User: The target is a bacterial CoA-binding protein.

Target sequence: MKPDDRTLHNILSQSKVIAVVGHSDKPDRTSYQIAQFLRSVGYTVYPVNPMVQEIDGQPSYANLKTVPEPIDIVNVFRRSEFLSEVVEEAIEVQARTVWAQLGVSDRTAALKAQQAGLNVIMDACLKVEYLRLGI

Starting minibinder sequence: SPRAFVAVAEDADGRPRAEAAARDSDGRVLDARPTASFDDDDDDDRVSVTVEVPGRASGEVSLRLNEREDDGVRYAEAEVELRPLQ

Co-folded model of the target and the binder:
Amino acid sequence: MKPDDRTLHNILSQSKVIAVVGHSDKPDRTSYQIAQFLRSVGYTVYPVNPMVQEIDGQPSYANLKTVPEPIDIVNVFRRSEFLSEVVEEAIEVQARTVWAQLGVSDRTAALKAQQAGLNVIMDACLKVEYLRLGI
Amino acid sequence: SPRAFVAVAEDADGRPRAEAAARDSDGRVLDARPTASFDDDDDDDRVSVTVEVPGRASGEVSLRLNEREDDGVRYAEAEVELRPLQ
């Protein structure tokens, strides 16, 4: 599920704060590598992973509610069966966008987020879209 | 030769999902269309990805998906050289 390119371009260009849910502390993992890309292009990235206390000297947050600023994008690197609960938290903290990684999607979770007024992207890699759109 | 950035992941049904990004030398977005399939051999971590820009170029790469903990996704990325069609 993905909006049109104009909408994607606006989301990526106007967002500043990204919460990476499922952020690994291991450099060879996807969530770590994508998060490093996001930092390198100027986003403020908050790791959200209750199983990890710290990543490269930065605290990891137990959930979205403990992130210290408003979240523009919730970027999800967890298996699809966990999307519904991440979406519920994203709605609760009034995040603007839920973005599930390539290979991660749940139609019911997507509809719930859309009905709550969030932008929804699923089954897409934020790094690929950033590069494709020339942000 | 133009290059494509390719990502591939395994979805919840065990099927490959791929995306590609490519630009020409003027910075213009190319219509890069990836197709992915798991290889037929015993190594079910390998995915073949073909990237086509219709009427212009194509490239192919074989990737190994990262093995992950239960909370992650199986994923790989690479750059692929696109070769002009003759």
């Amino acid at each position: 599920m993905k909006p049109d390119d104009r909408t994607l371009h606006n989301i990526l260009s106007q967002s500043k704060v990204i919460a990476v849910v499922g952020h690994s502390d291991k450099p060879d993992r996807t969530s770590y590598q994508i998060a490093q890309f996001l930092r390198s292009v100027g986003y403020t990235v908050y790791p959200v992973n209750p199983m990890v206390q710290e990543i490269d000297g930065q605290p990891s947050y137990a959930n979205l509610k403990t992130v210290p600023e408003p979240i523009d994008i919730v970027n999800v690197f967890r298996r699809s069966e966990f999307l519904s609960e991440v979406v519920e938290e994203a709605i609760e903290v009034q995040a603007r966008t839920v973005w599930a990684q390539l290979g991660v999607s749940d139609r019911t979770a997507a509809l719930k987020a859309q009905q709550a007024g969030l932008n929804v992207i699923m089954d897409a890699c934020l790094k690929v879209e950033y590069l494709r759109l020339g942000i | 030769s133009p290059r494509a950035f390719v990502a591939v992941a395994e979805d919840a049904d065990g099927r490959p999902r791929a995306e590609a990004a490519a630009r020409d030398s003027d910075g213009r977005v190319l219509d890069a269309r990836p197709t992915a399939s798991f290889d037929d051999d015993d190594d079910d971590d390998r995915v073949s990805v073909t990237v086509e820009v219709p009427g212009r170029a194509s490239g192919e790469v074989s990737l190994r998906l990262n093995e992950r903990e239960d909370d992650g996704v199986r994923y790989a990325e690479a750059e692929v050289e696109l070769r002009p069609l003759q």

Every structure and binding outcome discussed here is predicted by computation, not measured.

What happens with A9L and R17E in the binder?

Reply: This design is predicted to bind worse than the start, which remains the running best. Binder R17 lies against target L102 and forms a salt bridge with D123. E17 loses both contacts and puts a negative charge near D123, a likely source of repulsion. Binder L9 touches target L102 as the alanine does, but the pose shifts, so its share is hard to judge.

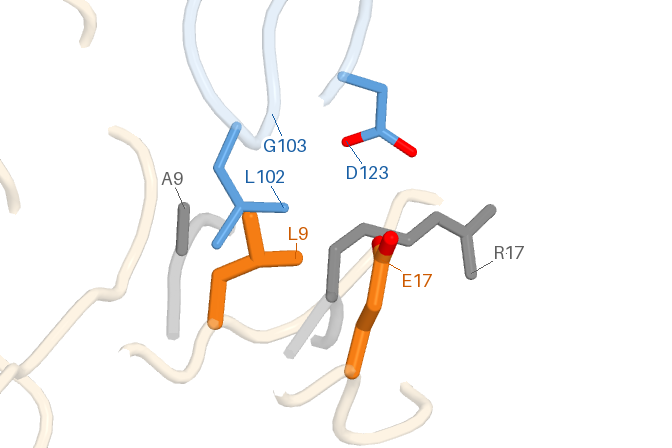
Binder R17E and A9L beside target L102, G103 and D123, with old side chains gray, new ones orange and target residues blue. Each close-up shows one of several predicted models, with close polar atoms joined by dashes; the text follows the consensus of the predictions, so the two can differ.

User: What about E19Q with D70P?

Reply: The pair is predicted to strengthen binding and becomes the running best. On the binder's second strand, E19 forms a salt bridge with target K2 but sits close to the target's acidic E129. Neutral Q19 gives up the bridge and hydrogen bonds to E129, keeping its contacts with target L102, A124, V128 and the C125 backbone. Binder P70 loses a backbone hydrogen bond to target R79. Relief of repulsion plausibly explains the gain, though neither substitution is tested alone.

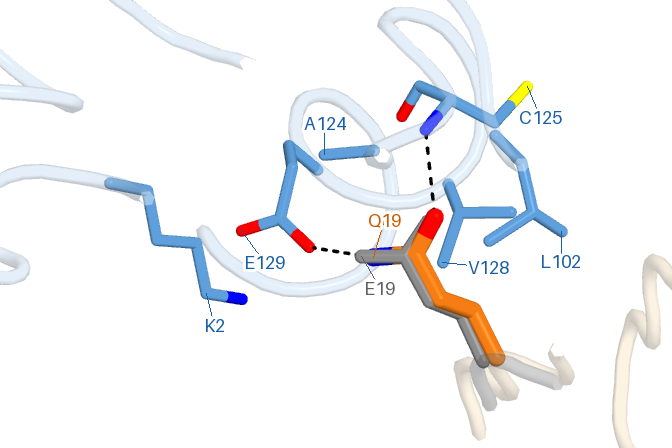
Binder E19Q among target K2, L102, A124, C125, V128 and E129.

User: How do F5D and R23L fare on that background?

Reply: They underperform badly in silico and are dropped. F5, on the binder's first strand, rests against target K127, V128 and L131, while D5 reaches only L131. A short, charged side chain probably suits this greasy patch poorly. Binder L23 also loses the arginine's hydrogen bond to the target backbone at L131.

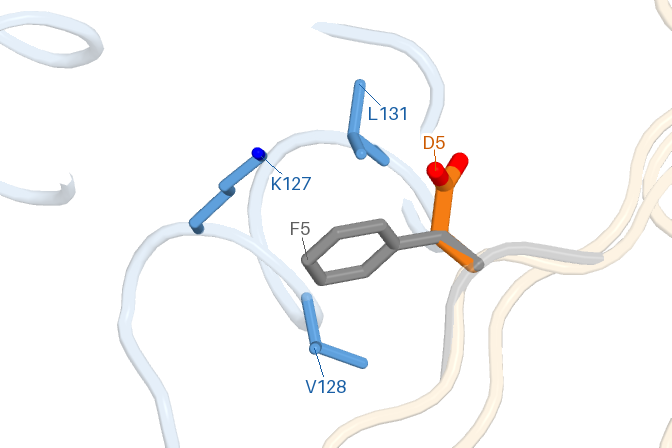
Binder F5D facing target K127, V128 and L131.

User: And E67D with Y75F?

Reply: Predicted binding is about unchanged, so the running best stays. On the binder's sixth strand, F75 keeps the tyrosine's contacts with target T30, Q101 and C125 and adds L102, suggesting that the hydroxyl is dispensable. Binder loop residue E67 only grazes target R29, and D67 has no lasting contact.

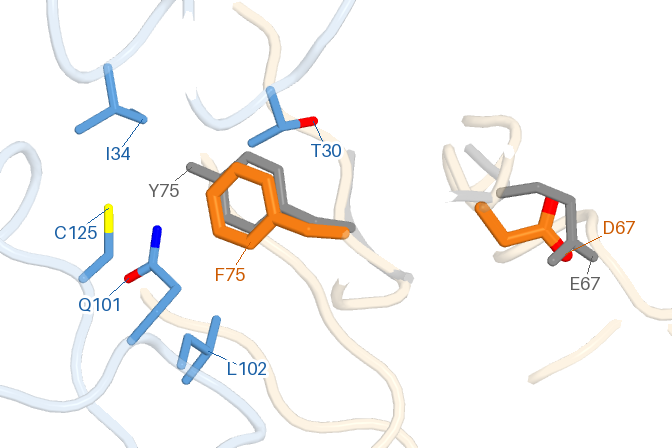
Binder Y75F and E67D, with target T30, Q101, L102 and C125.

User: What do A7R and Y75W do?

Reply: They are predicted to weaken binding and are not kept. On the binder's first strand, A7 hardly reaches the target, whereas R7 hydrogen bonds to target T30 and touches C125 and V128. Binder W75 keeps target T30 but trades Q101 and C125 for Q33. The two larger side chains may be competing for the same space.

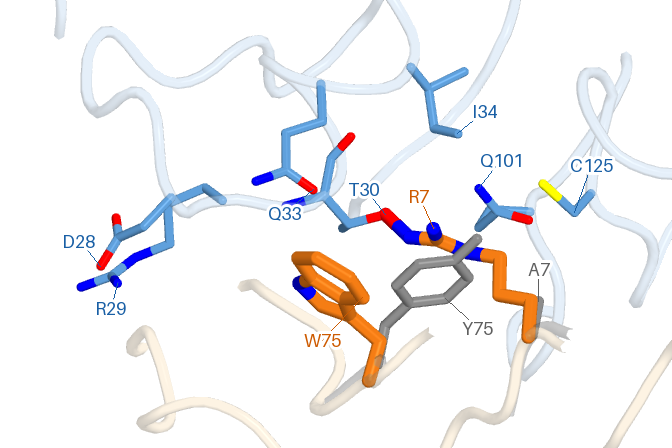
Binder Y75W and A7R near target T30, Q33, Q101 and C125.

User: How about A12D and V73P?

Reply: This design outperforms the running best in silico and replaces it. Both positions lie in binder loops. Where A12 only brushes the target, D12 leans on target R79 and hydrogen bonds to the side chain and backbone of S80. Binder P73 keeps the contact with target V104 and adds a backbone hydrogen bond to T30, while binder N66 gains one to the backbone of target D28. Aspartate suits the start of a helix, where S80 sits, and proline may steady its loop, so either could contribute.

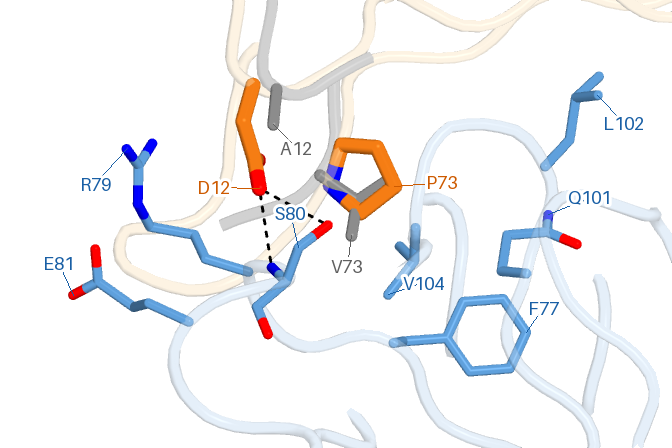
Binder V73P and A12D with target R79, S80 and V104.

User: What follows from R64E and Y75L?

Reply: The design is predicted to bind far worse and is set aside. In the running best, binder Y75 nestles against target T30, I34 and C125, while binder R64, on the fifth strand, has no stable contact. The variant cannot be placed reliably on the target, so loss of the ring is only a possible cause.

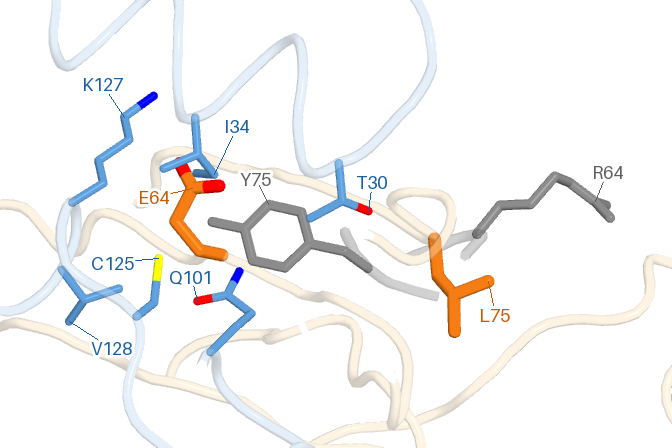
Binder Y75L and R64E laid onto the earlier design's pose, with target T30, I34 and C125.

User: And A21L with R23Y?

Reply: These underperform in silico, leaving the running best in place. L21, on the binder's second strand, adds target L131 to the alanine's contact with R132. In the following loop, binder R23 hydrogen bonds to the backbone of target R132 and L133, whereas Y23 finds no regular partner. The lost bonds may outweigh the added packing.

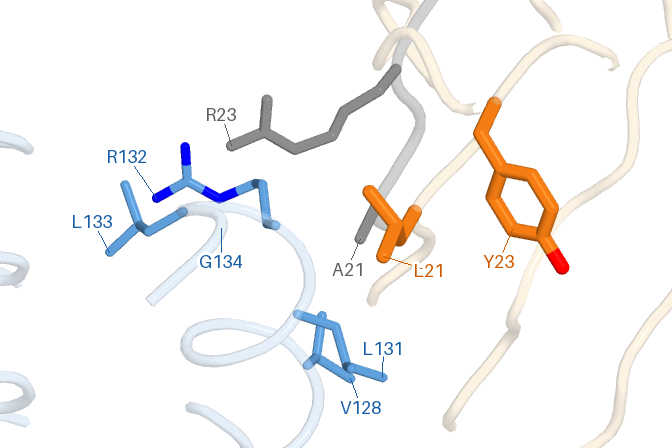
Binder A21L and R23Y beside target L131, R132 and L133.

User: What is the effect of D12E and V61I?

Reply: They are predicted to weaken binding, and neither is carried forward. Binder E12 touches target S80 but loses the aspartate's hydrogen bonds there and its contact with R79. Binder position 61, on the fifth strand, makes no persistent contact either way. Since the charge is the same, side-chain length at position 12 seems the likelier cause.

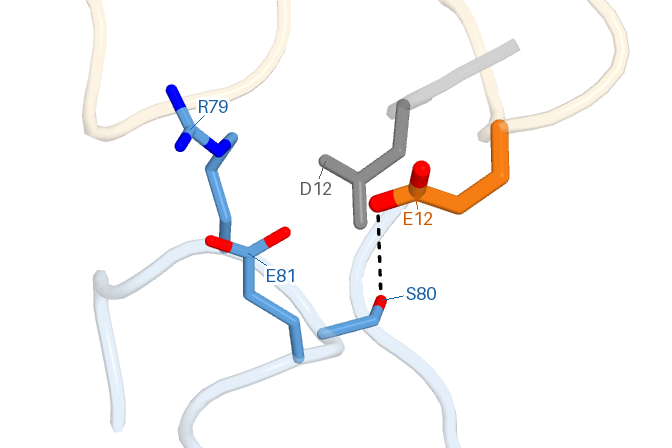
Binder D12E next to target R79, S80 and E81.

User: How does Q19I with Y75S compare?

Reply: It underperforms by a wide margin in silico and is discarded. Binder I19 still fits against target L102, A124 and V128, but its side chain cannot hydrogen bond to E129 or the C125 backbone. Binder S75 hydrogen bonds to target T30 but gives up the ring's packing against T30, I34 and C125. Either loss could matter, and binder D12 also loses contacts.

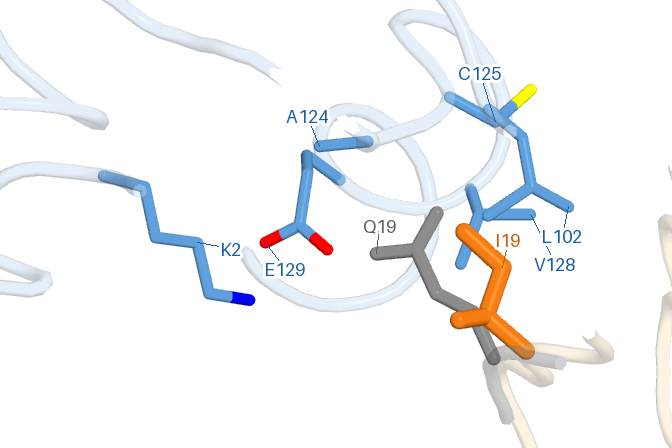
Binder Q19I among target L102, A124, C125, V128 and E129.

User: What about E69W and R74Y?

Reply: This design is predicted to bind much worse, so the running best stands. Binder loop residue E69 forms a salt bridge with target R29 and a hydrogen bond with S24, while W69 merely skims target R79. Binder position 74 loses only a faint touch on target T30. Losing the glutamate's polar contacts is the more evident explanation, though binder D11 and D12 lose contacts too.

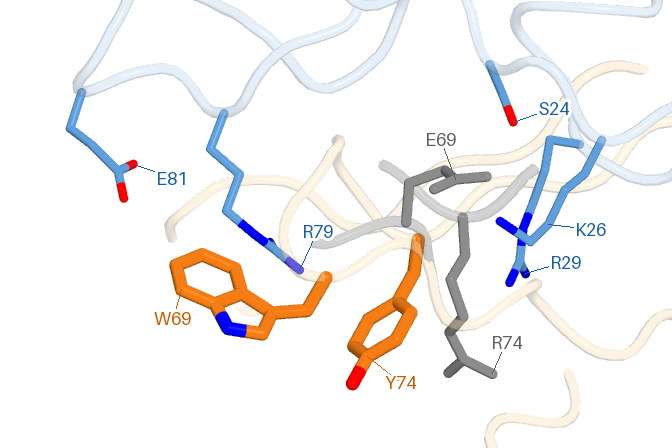
Binder E69W and R74Y with target S24, R29 and R79.

User: And Q19R together with P73V?

Reply: The pair is predicted to bind worse and is not adopted. Binder R19 gains a salt bridge with target D123, but loses the hydrogen bonds to C125 and E129 and brings positive charge near target K2. Restoring valine at binder position 73 removes the backbone hydrogen bond to target T30 and loosens the contact with V104. The new bridge apparently does not make up for these changes.

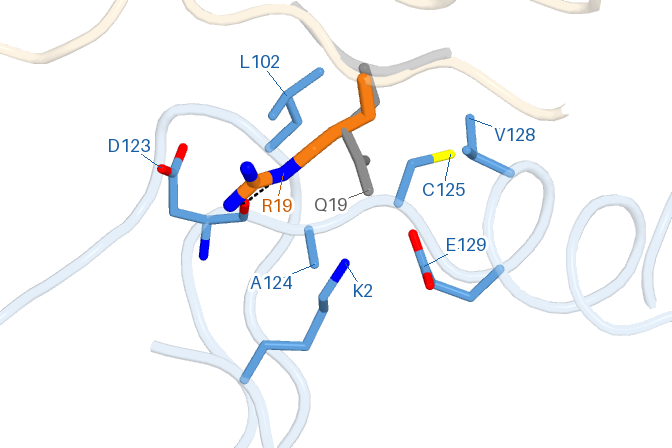
Binder Q19R near target K2, D123, C125 and E129.

User: What do R23Q and N66L give?

Reply: They are predicted to weaken binding greatly and are dropped. In the running best, binder R23 bonds to the backbone of target R132 and L133, and binder loop residue N66 to target T30 and the D28 backbone. Glutamine has less reach than arginine, and a leucine side chain cannot hydrogen bond, but with no trustworthy pose for the variant these reasons remain guesses.

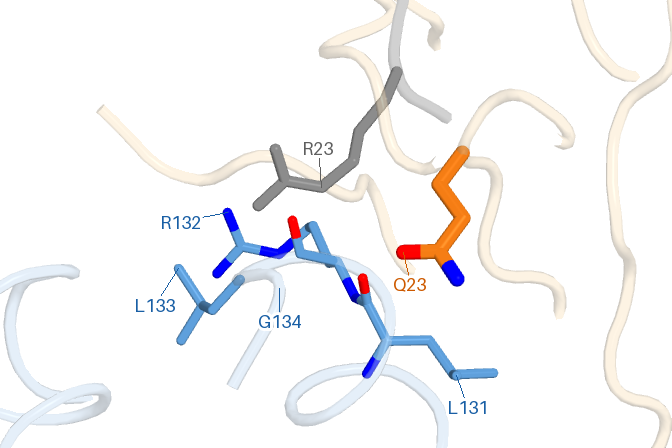
Binder R23Q laid onto the earlier design's pose, beside target L131, R132, L133 and G134.

User: How do F5L and A9E turn out?

Reply: In silico they underperform severely, and the running best is retained. Binder L5 only grazes target V128 and L131, which the phenylalanine covers along with K127. On the same binder strand, E9 keeps the contact with target L102 and adds a hydrogen bond to Q101. Reduced packing and a charge beside a leucine could both be costly.

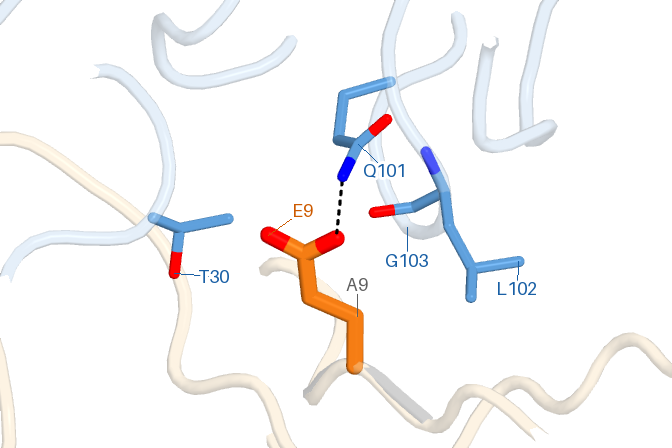
Binder A9E with target T30, Q101, L102 and G103.

User: What about F5Y with A21E?

Reply: The design is predicted to bind far worse and is not kept. Binder Y5 retains the ring's contacts and adds a hydrogen bond to target K127, while binder E21 touches target L131 as well as R132. These contacts do not explain the drop. Partial burial of the new polar groups is one possibility.

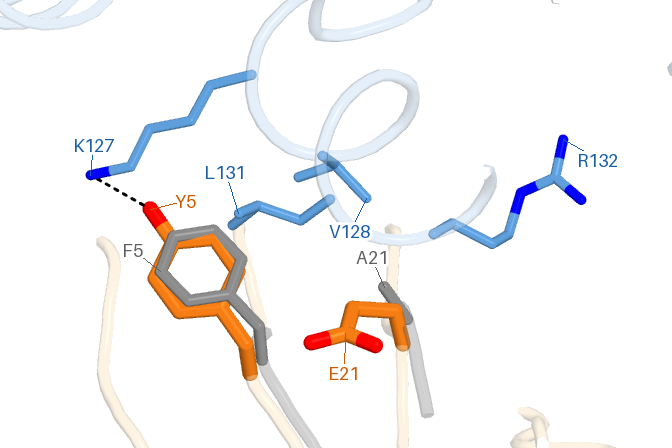
Binder F5Y and A21E facing target K127, V128, L131 and R132.

User: And A21K with R23M?

Reply: These substitutions are predicted to weaken binding sharply and are left out. Binder K21 keeps target R132, adds contact with L131 and hydrogen bonds to its backbone. Binder M23 loses the arginine's bonds to the backbone of target R132 and L133. That loss may be responsible, although a long side chain at position 21 could also hurt.

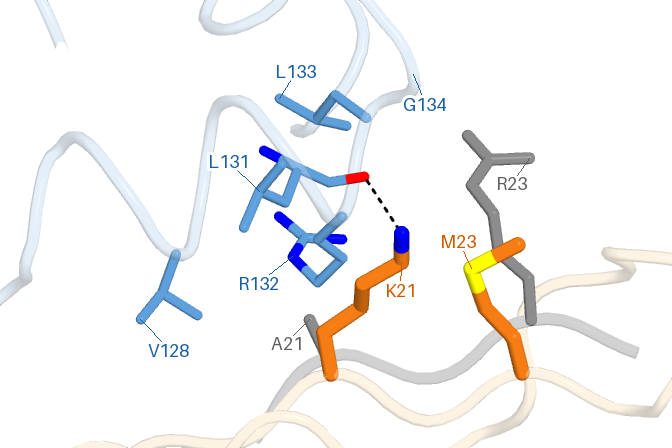
Binder A21K and R23M beside target L131, R132 and L133.

User: What happens with R17Y and G72M?

Reply: This design heavily underperforms the running best in silico and is rejected. Binder R17 lies along target L102 and G103 and forms a salt bridge with D123, which tyrosine cannot make. Binder G72 sits in a loop just touching target F77 and R79, where methionine might not fit. No dependable pose emerges, so both explanations are tentative.

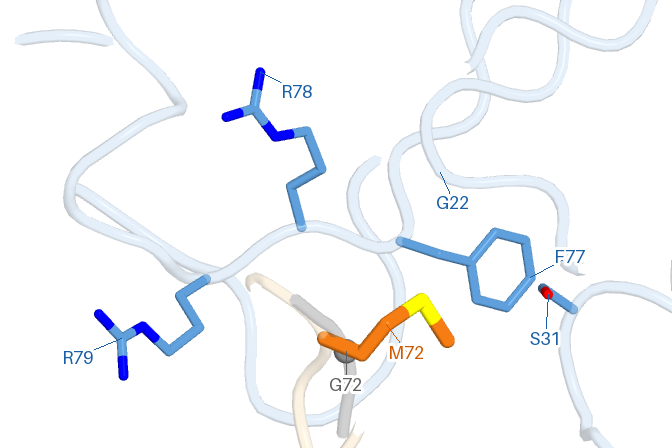
Binder G72M near target F77, R78 and R79.

User: Which design is best overall, and what does this target want from a binder?

Reply: The best carries A12D, E19Q, D70P and V73P. It is predicted to bind better than the start, with a confidently modelled interface.

Final sequence: SPRAFVAVAEDDDGRPRAQAAARDSDGRVLDARPTASFDDDDDDDRVSVTVEVPGRASGEVSLRLNEREPDGPRYAEAEVELRPLQ

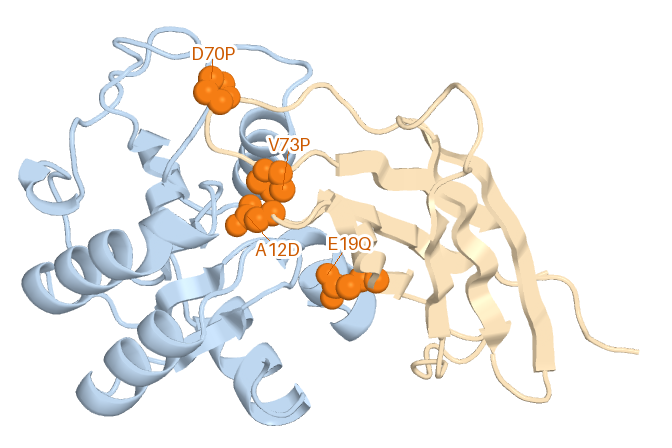
The whole final complex, with the target pale blue, the binder pale orange and side chains that differ from the start as orange spheres.

Because the substitutions come in pairs, preferences at single positions are inferences. The predictions favor two aromatic anchors on the binder's strands: phenylalanine at 5 against target K127, V128 and L131, and tyrosine or phenylalanine at 75 against target T30 and C125. They also favor binder R17 opposite target D123, neutral Q19 hydrogen bonding to target C125 and E129, and alanine at binder positions 7, 9 and 21.

In the binder's loops, they favor a short D12 at target S80, R23 reaching the target backbone at R132 and L133, N66 by target D28 and T30, E69 paired with target R29, and P73 beside target V104.

They disfavor acidic side chains next to target D123 or E129, replacing either ring with a smaller nonaromatic residue, and trading loop hydrogen bonds for hydrophobic bulk. An added contact alone is a poor guide, as several designs gain one and are still predicted to bind worse.